User: How can an antibody grip a site that combines hydrophobic strands, exposed backbone and positively charged side chains? The target is Dixin, and the binder is an Fv.

Target: MERTSTCNNTDGTINKKEKRCSNASNEPFTKVIYFTDRTVTPFMSCINKRLGDVTLRDFKTLFDRPGNFRFHFKSHDPEYGLVKEEILNDDDSLPGVDGKIIAWVEEDLD

Starting Fv: VH: QVQLVQSGAEVKKPGSSVKVSCKASGGTSDNYAISWVRQAPGQGLEWMGRILPILDMANYAQKFQGRVTITADKSTSTAYMELSSLRSEDTAVYYCAREDLGPPSIGGDFGLDVWGQGTAVTVSS VL: DIQMTQSPSSLSASVGDRVTITCRASQSIRYYLSWYQQKPGKAPKLLIYAASRLQSGVPSRFSGSGSGTDFTLTITSLQPEDFATYYCQQVSKLPITFGQGTKVEIK

Co-folded model of the target and the binder:
């Protein structure tokens, strides 16, 4: 069992993710929940960086699927409230809500 | 080991509302979806909606949009379904059911693997 | 909405029989399909998820197959406790939908 795998419940998604994602007591982590366009149930995993330091590159490494995808992230806009924000640059940090990254991944069929 | 325990049967008049509770025991994880599924006498299963407590996100079947509200109280591990403007055709057994959120690997547990015992709601004049 | 159509609506069978039940989706759901068993007065019980994966604690005489739009639940050597109604369910798109059910009765 890898250290980061404690965020992605290995035996069919049972247990508290935050404790399992942070087996190293002082390492920061960010819970990541993402939807794909193939099913209604989101996936949950973890990235071992604090929220402000997580980049699109980190998310793509977690996602690790061949193909072209578009990535939208839940974000708080001061004027409009909760919005979906598309992130394109791999080095951009990802927005979070309530300490979590919430994403929608769709296949880019163009 | 997780169990879902629902509130008891109710008899309601047309035009009123009903609120059914669904309390999870045996776990405190918020990594699940709670769906509400009803079954009228002699009929099949009908999905009404769900809540994802970790996301504070609810989804509703269009048939019930505007009449159903699904909420969750994470501090008590309890989900609620409220159905308003009741009619006789709302007479049914109402189930809550849990689905674990999938792991990052493809093929996680996608299914309603834990069900409440059901709550009979009778709507009659 | 994705319509799920089960066939047959009911069937009669004897203990020891092989039973097959089909489920057709109105559009592709890949393998995002589950099968449930329900006995009178009881909540449904998950048998199969992801089209073909057997839920923990479910006897191996149950199996699921198919992908895309056409799916099958098979019970090899039917047992007395298998007389029930069976439902398929898709979880590919909202709203989540069930088939109308297949009642398996004793002959």
């Amino acid at each position: 069992m890898e250290r980061t795998s404690t965020c992605n419940n290995t035996d069919g998604t049972i247990n508290k993710k935050e404790k399992r994602c942070s087996n190293a007591s002082n390492e920061p982590f960010t819970k990541v929940i993402y939807f794909t366009d193939r099913t209604v149930t989101p996936f949950m995993s973890c990235i071992n960086k604090r929220l402000g330091d997580v980049t699109l590159r980190d998310f793509k490494t977690l996602f690790d699927r061949p193909g072209n995808f578009r990535f939208h992230f839940k974000s708080h806009d001061p004027e409009y409230g909760l919005v979906k924000e598309e992130i394109l640059n791999d080095d951009d940090s990802l927005p979070g809500v309530d300490g979590k990254i919430i994403a929608w991944v769709e296949e880019d069929l163009d | 080991q997780v169990q879902l325990v629902q509130s008891g049967a109710e008899v309601k008049k047309p035009g009123s509302s009903v609120k059914v509770s669904c309390k999870a025991s045996g776990g405190t994880s918020d990594n699940y979806a709670i769906s509400w599924v009803r079954q009228a006498p002699g009929q099949g299963l009908e999905w009404m909606g769900r809540i994802l407590p970790i996301l504070d996100m609810a989804n509703y079947a269009q048939k019930f949009q505007g009449r159903v509200t699904i909420t969750a109280d994470k501090s008590t591990s309890t989900a609620y379904m409220e159905l308003s403007s009741l009619r006789s055709e709302d007479t049914a057994v109402y189930y809550c059911a849990r689905e674990d959120l999938g792991p990052p690997s493809i093929g996680g547990d996608f299914g309603l693997d834990v069900w409440g015992q059901g709550t009979a709601v009778t709507v009659s004049s | 909405d994705i319509q799920m159509t089960q066939s047959p609506s009911s069937l009669s069978a004897s203990v020891g029989d092989r039973v097959t039940i089909t489920c057709r989706a109105s559009q592709s759901i890949r393998y995002y399909l589950s099968w449930y068993q329900q006995k009178p007065g009881k909540a449904p019980k998950l048998l199969i998820y992801a089209a073909s994966r057997l839920q923990s604690g479910v006897p191996s005489r149950f199996s699921g197959s198919g992908s895309g739009t056409d799916f099958t639940l098979t019970i090899t050597s039917l047992q007395p406790e298998d007389f029930a109604t069976y439902y398929c369910q898709q979880v590919s798109k909202l709203p989540i939908t069930f088939g109308q059910g297949t009642k398996v009765e004793i002959k």

Reply: It has to cover nonpolar surface while satisfying the polar groups it buries. All structures and outcomes here are computed predictions, unverified by measurement. Numbering runs sequentially along each chain, not by an antibody scheme. Binder residues are marked VH or VL, and unmarked ones belong to the target.

User: VL S92 hydrogen-bonds to the backbone of R38. Is predicted binding worse or better with VL S92W?

Reply: Far worse, so the starting design remains the current lead. No reliable pose emerges. Tryptophan is probably too bulky to replace a small hydroxyl beside the target's backbone.

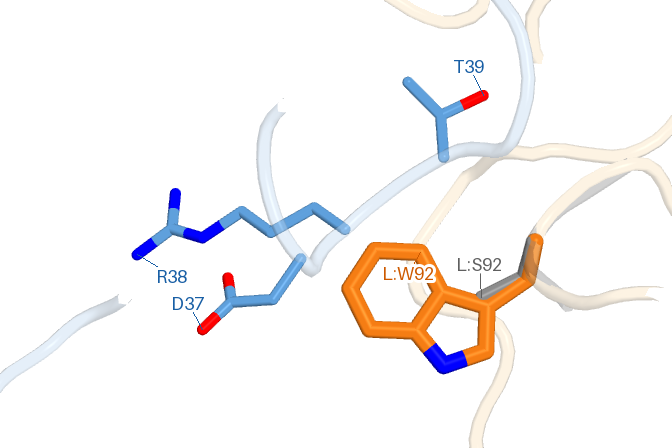
VL S92W is overlaid on the earlier pose, with the old side chain gray, the new one orange and target D37, R38 and T39 blue. These views use one predicted model apiece and draw its polar contacts as dashes; a bond that most other predictions lack is treated as absent in the text.

User: VL R30 lies against R38, another positive charge. Does VL R30W lose or gain affinity?

Reply: It gains a great deal of predicted affinity and becomes the current lead. Tryptophan still rests on R38, and the pose shifts to bring VH I54 and VH L101 onto M44. The likely benefit is replacing charge repulsion with an aromatic face, which suits arginine.

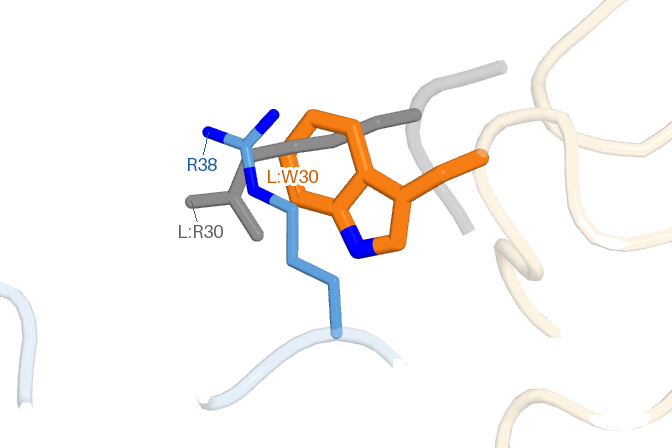
VL R30W is shown beside target R38.

User: VH G27 only grazes M1. What's VH G27D likely to do to binding?

Reply: Likely nothing, and it is not kept. The aspartate finds no lasting partner on the target.

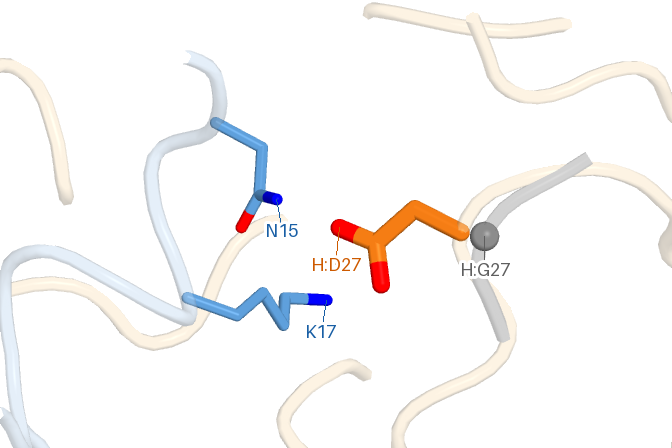
VH G27D appears near target N15 and K17, with the old binder overlaid on the new pose.

User: VH L55 nestles against I33, F35 and I102. Hypothetically, would VH L55N make binding worse or better?

Reply: Far worse in the model, so leucine stays. Asparagine merely brushes I102. These strand residues form a hydrophobic patch that a polar amide probably covers poorly.

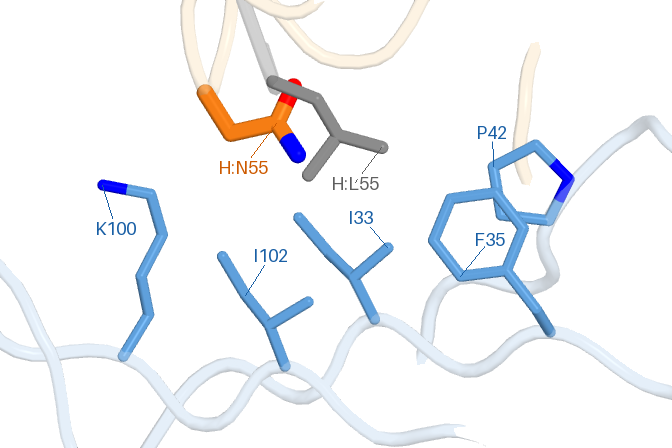
VH L55N is shown with target I33, F35 and I102.

User: VH L101 touches P42 and M44 and shares a backbone hydrogen bond with M44. What's the predicted effect of VH L101W?

Reply: Neutral, so the current lead stands. The larger ring also reaches I33 and T41, but other contacts go, including the bond from VH R50 to T41. Gains and losses may cancel.

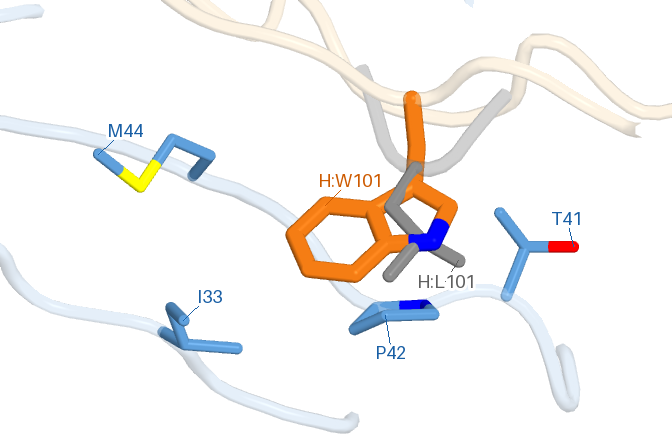
VH L101W is shown with target I33, T41, P42 and M44.

User: In the current lead, VL S92 bonds to the backbones of both R38 and V40. Is binding worse or better with VL S92D?

Reply: Far worse, by prediction, and serine is retained. Aspartate only skims R38, T39 and V40, and VH E99 loses its bond to T41. Since tryptophan also fares badly, this position seems to need a small, neutral hydrogen-bond donor, even with an arginine nearby.

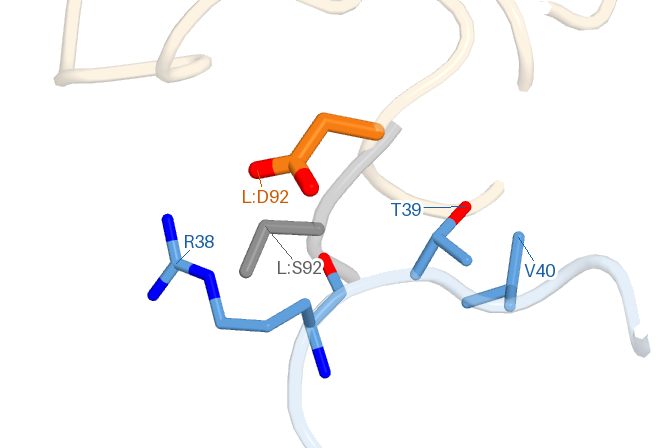
VL S92D is shown beside target R38, T39 and V40.

User: VH N31 touches M44, VH R50 bonds to V40 and T41, VH P104 rests on F43, and VH S105 grazes I14. Does VH N31Y + VH R50E + VH P104G + VH S105Q lose or gain affinity?

Reply: Neither gain nor loss is predicted, and the set is dropped. Tyrosine spreads across K31, I33, M44 and K100, while the other three make no stable contact. Its packing may offset their losses, but this step cannot separate the effects.

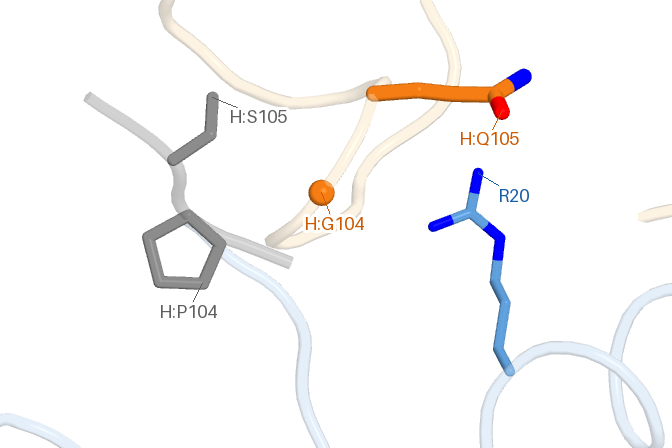
VH P104G + VH S105Q appears near target R20, with the old binder overlaid on the new pose.

User: VH P103 lightly touches F43, M44 and S45. What's VH P103W likely to do to binding?

Reply: Likely nothing, so it is not adopted. Tryptophan lies against K19, M44 and S45, but VH R50 and VH L101 lose their bonds to T41 and M44 respectively. The bulk appears only to trade contacts.

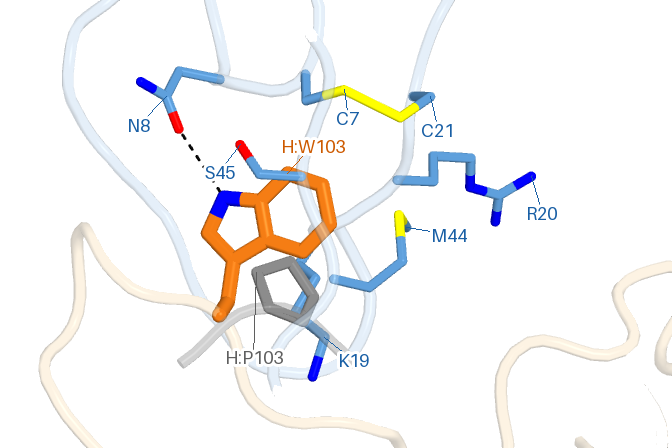
VH P103W is shown with target K19, R20, M44 and S45.

User: VH N31 sits against M44. Would VH N31D make binding worse or better?

Reply: Neither, in the model, and the current lead is unchanged. Aspartate keeps that contact, while the backbone bond with M44 passes from VH L101 to VH G102. The contact seems to have no special need for an amide.

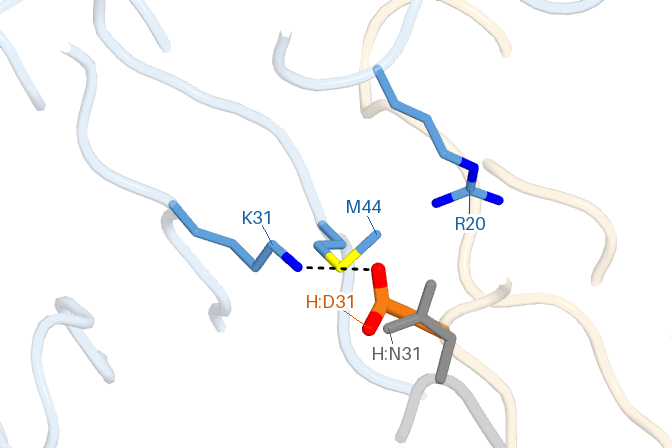
VH N31D is shown with target R20, K31 and M44.

User: VH F110 covers T39, T41, P42 and F43. What's the expected effect of VH F110M?

Reply: Neutral, and phenylalanine stays. Methionine holds no consistent contact with the target, so the contacts do not explain this tolerance.

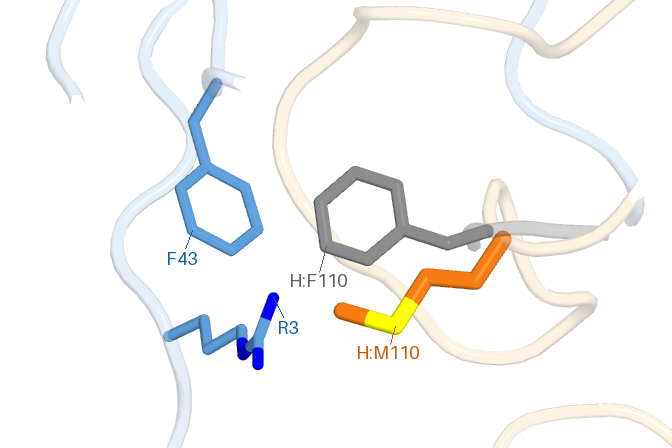
VH F110M appears near target R3 and F43, with the old binder overlaid on the new pose.

User: VH L101 contacts P42 and M44, VH P104 meets F43, VL W30 rests on R38, and VL S92 bonds to R38 and V40. Is binding worse or better with VH L101I + VH P104F + VL W30R + VL S92D?

Reply: Far worse, by prediction, and none is kept. The complex has no dependable pose. The VL substitutions are plausible causes, since one undoes a large gain and the other is harmful alone. The VH contributions remain unknown.

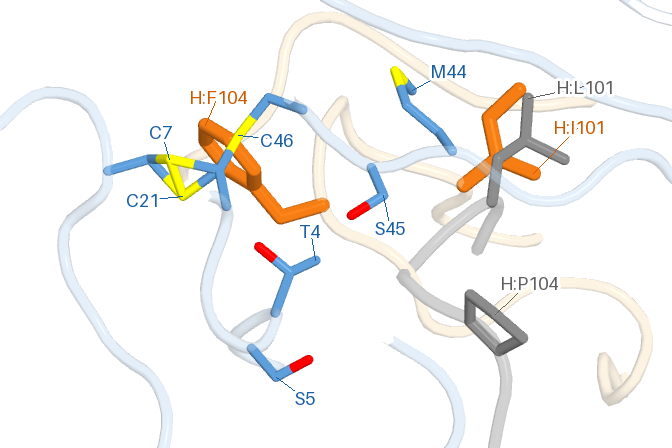
VH L101I + VH P104F is overlaid on the earlier pose near target M44, S45 and C46.

User: VH P103 has only its glancing contacts with F43, M44 and S45. Does VH P103D lose or gain affinity?

Reply: It gains predicted affinity and becomes the current lead. Aspartate forms a salt bridge with R20, which also bonds to the backbones of VH L101 and VH G102 in the shifted pose. Tryptophan makes no difference here, so charge probably matters more than size.

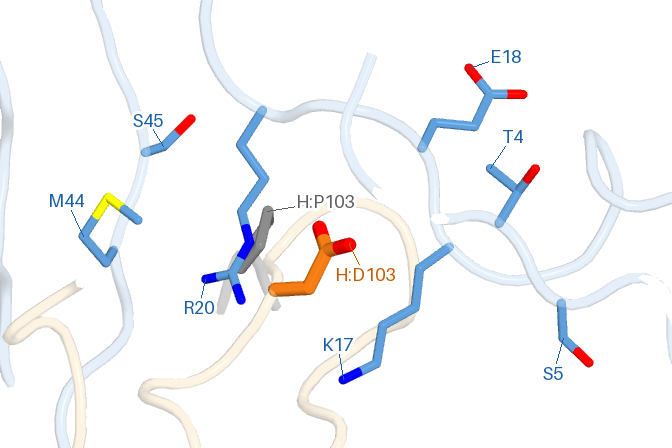
VH P103D is shown with target K17, R20, M44 and S45.

User: VL Y31 has no persistent contact with the target. What's VL Y31R likely to do to binding?

Reply: Likely nothing, so tyrosine remains. Arginine finds no partner either, suggesting that this position lies outside the interface.

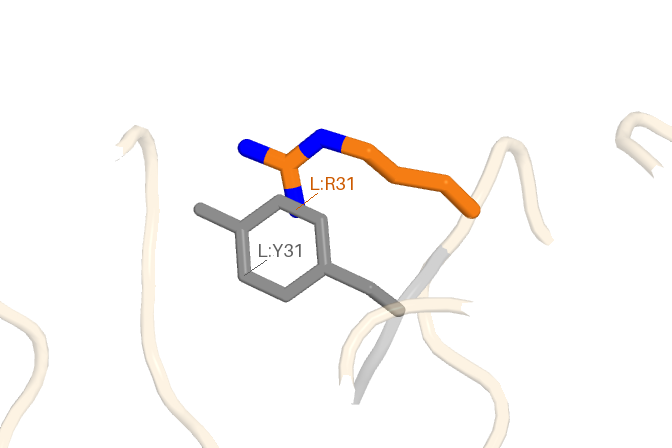
VL Y31R is shown with no target residue close enough to draw.

User: VH N31 now bonds to K31 and touches M44. VH L52 meets P42, VH L55 covers I33, F35 and I102, and VL V91 shares a backbone bond with V40. Hypothetically, would VH N31S + VH L52I + VH L55I + VL V91M make binding worse or better?

Reply: Better in the model, and all four enter the current lead. Serine still touches M44, and both isoleucines preserve the hydrophobic contacts. VL M91 keeps the V40 bond and adds one from its backbone to T39. Elsewhere, VH D30 gains a salt bridge with K31, while VH D109 loses one with K17. The overall fit may improve, but no single substitution can take the credit.

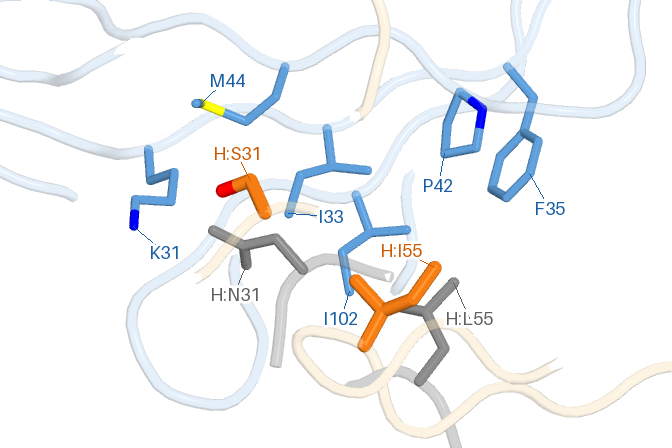
VH N31S + VH L55I is shown with target K31, I33, F35, M44 and I102.

User: VL M91 holds T39 and V40 through its backbone. What's the predicted effect of VL M91D?

Reply: Neutral, so methionine is retained. Aspartate keeps both bonds and adds side-chain bonds to T39 and T41. These may only repay the cost of stripping water from a charged group.

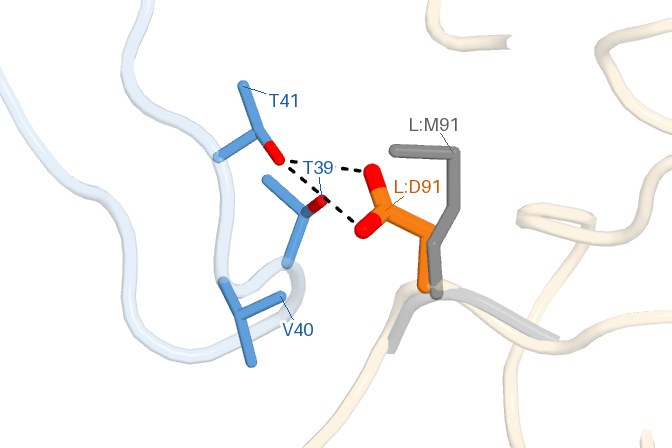
VL M91D is shown beside target T39, V40 and T41.

User: VH T28 brushes E18, VH R50 bonds to V40 and T41, VH G102 pairs with the backbone of P42 and M44, and VH F110 covers T39, T41, P42 and F43. Is binding worse or better with VH T28E + VH R50I + VH G102W + VH F110S?

Reply: Worse, by prediction, so the current lead stands. Tryptophan contacts R20, C21, M44, S45 and C46 but lacks glycine's backbone pairing. Isoleucine only grazes T41, and neither glutamate nor serine engages the target steadily. Lost bonds and packing probably outweigh the new surface, though no one substitution can be blamed.

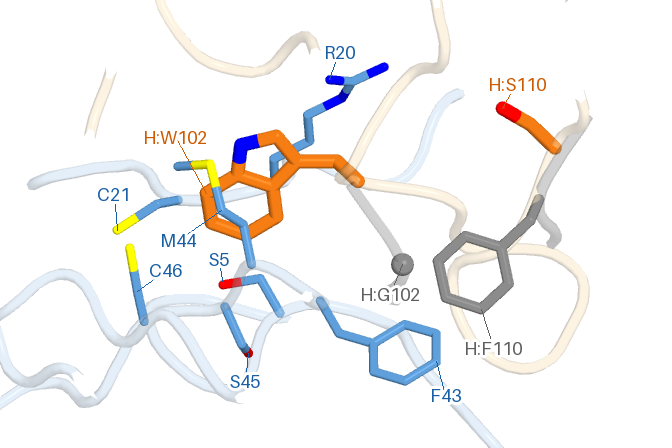
VH G102W + VH F110S is shown with target R20, C21, F43, M44, S45 and C46.

User: Which design is best overall?

Reply: The one carrying VH N31S + VH L52I + VH L55I + VH P103D + VL R30W + VL V91M. It is predicted to bind far better than the start, with a confidently modelled interface.

Its sequence: VH: QVQLVQSGAEVKKPGSSVKVSCKASGGTSDSYAISWVRQAPGQGLEWMGRIIPIIDMANYAQKFQGRVTITADKSTSTAYMELSSLRSEDTAVYYCAREDLGDPSIGGDFGLDVWGQGTAVTVSS VL: DIQMTQSPSSLSASVGDRVTITCRASQSIWYYLSWYQQKPGKAPKLLIYAASRLQSGVPSRFSGSGSGTDFTLTITSLQPEDFATYYCQQMSKLPITFGQGTKVEIK

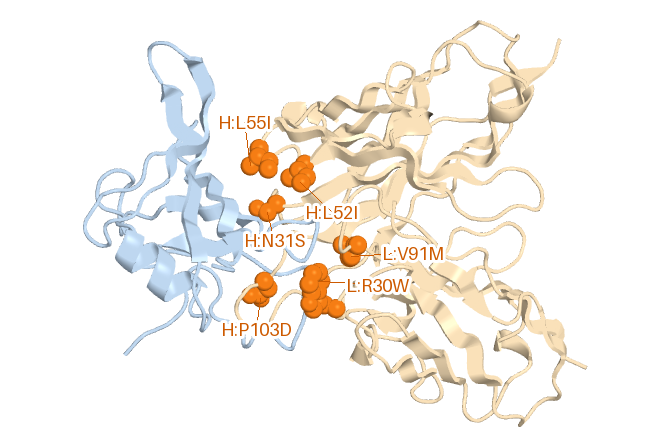
The whole final complex shows the target in pale blue and the binder in pale orange, with side chains that differ from the start as orange spheres.

User: What does this target want from a binder?

Reply: The predictions favor leucine or isoleucine at VH 55 over I33, F35 and I102, flanked by VH I54 and VH M57. At R38, they favor tryptophan at VL 30 and serine at VL 92. Hydrogen bonds line the stretch from T39 to M44, supplied by the backbones of VL 91 and VH G102 and the side chains of VH R50 and VH E99. Aspartate is favored at VH 103, although its bridge to R20 is not among the final design's contacts, so that explanation is tentative.

They argue against arginine at VL 30, a polar amide at VH 55, and bulk or negative charge at VL 92. Tryptophan at VH 101 or VH 103 touches more of the target without improving predicted binding, so matching the local chemistry appears to count for more than adding contacts.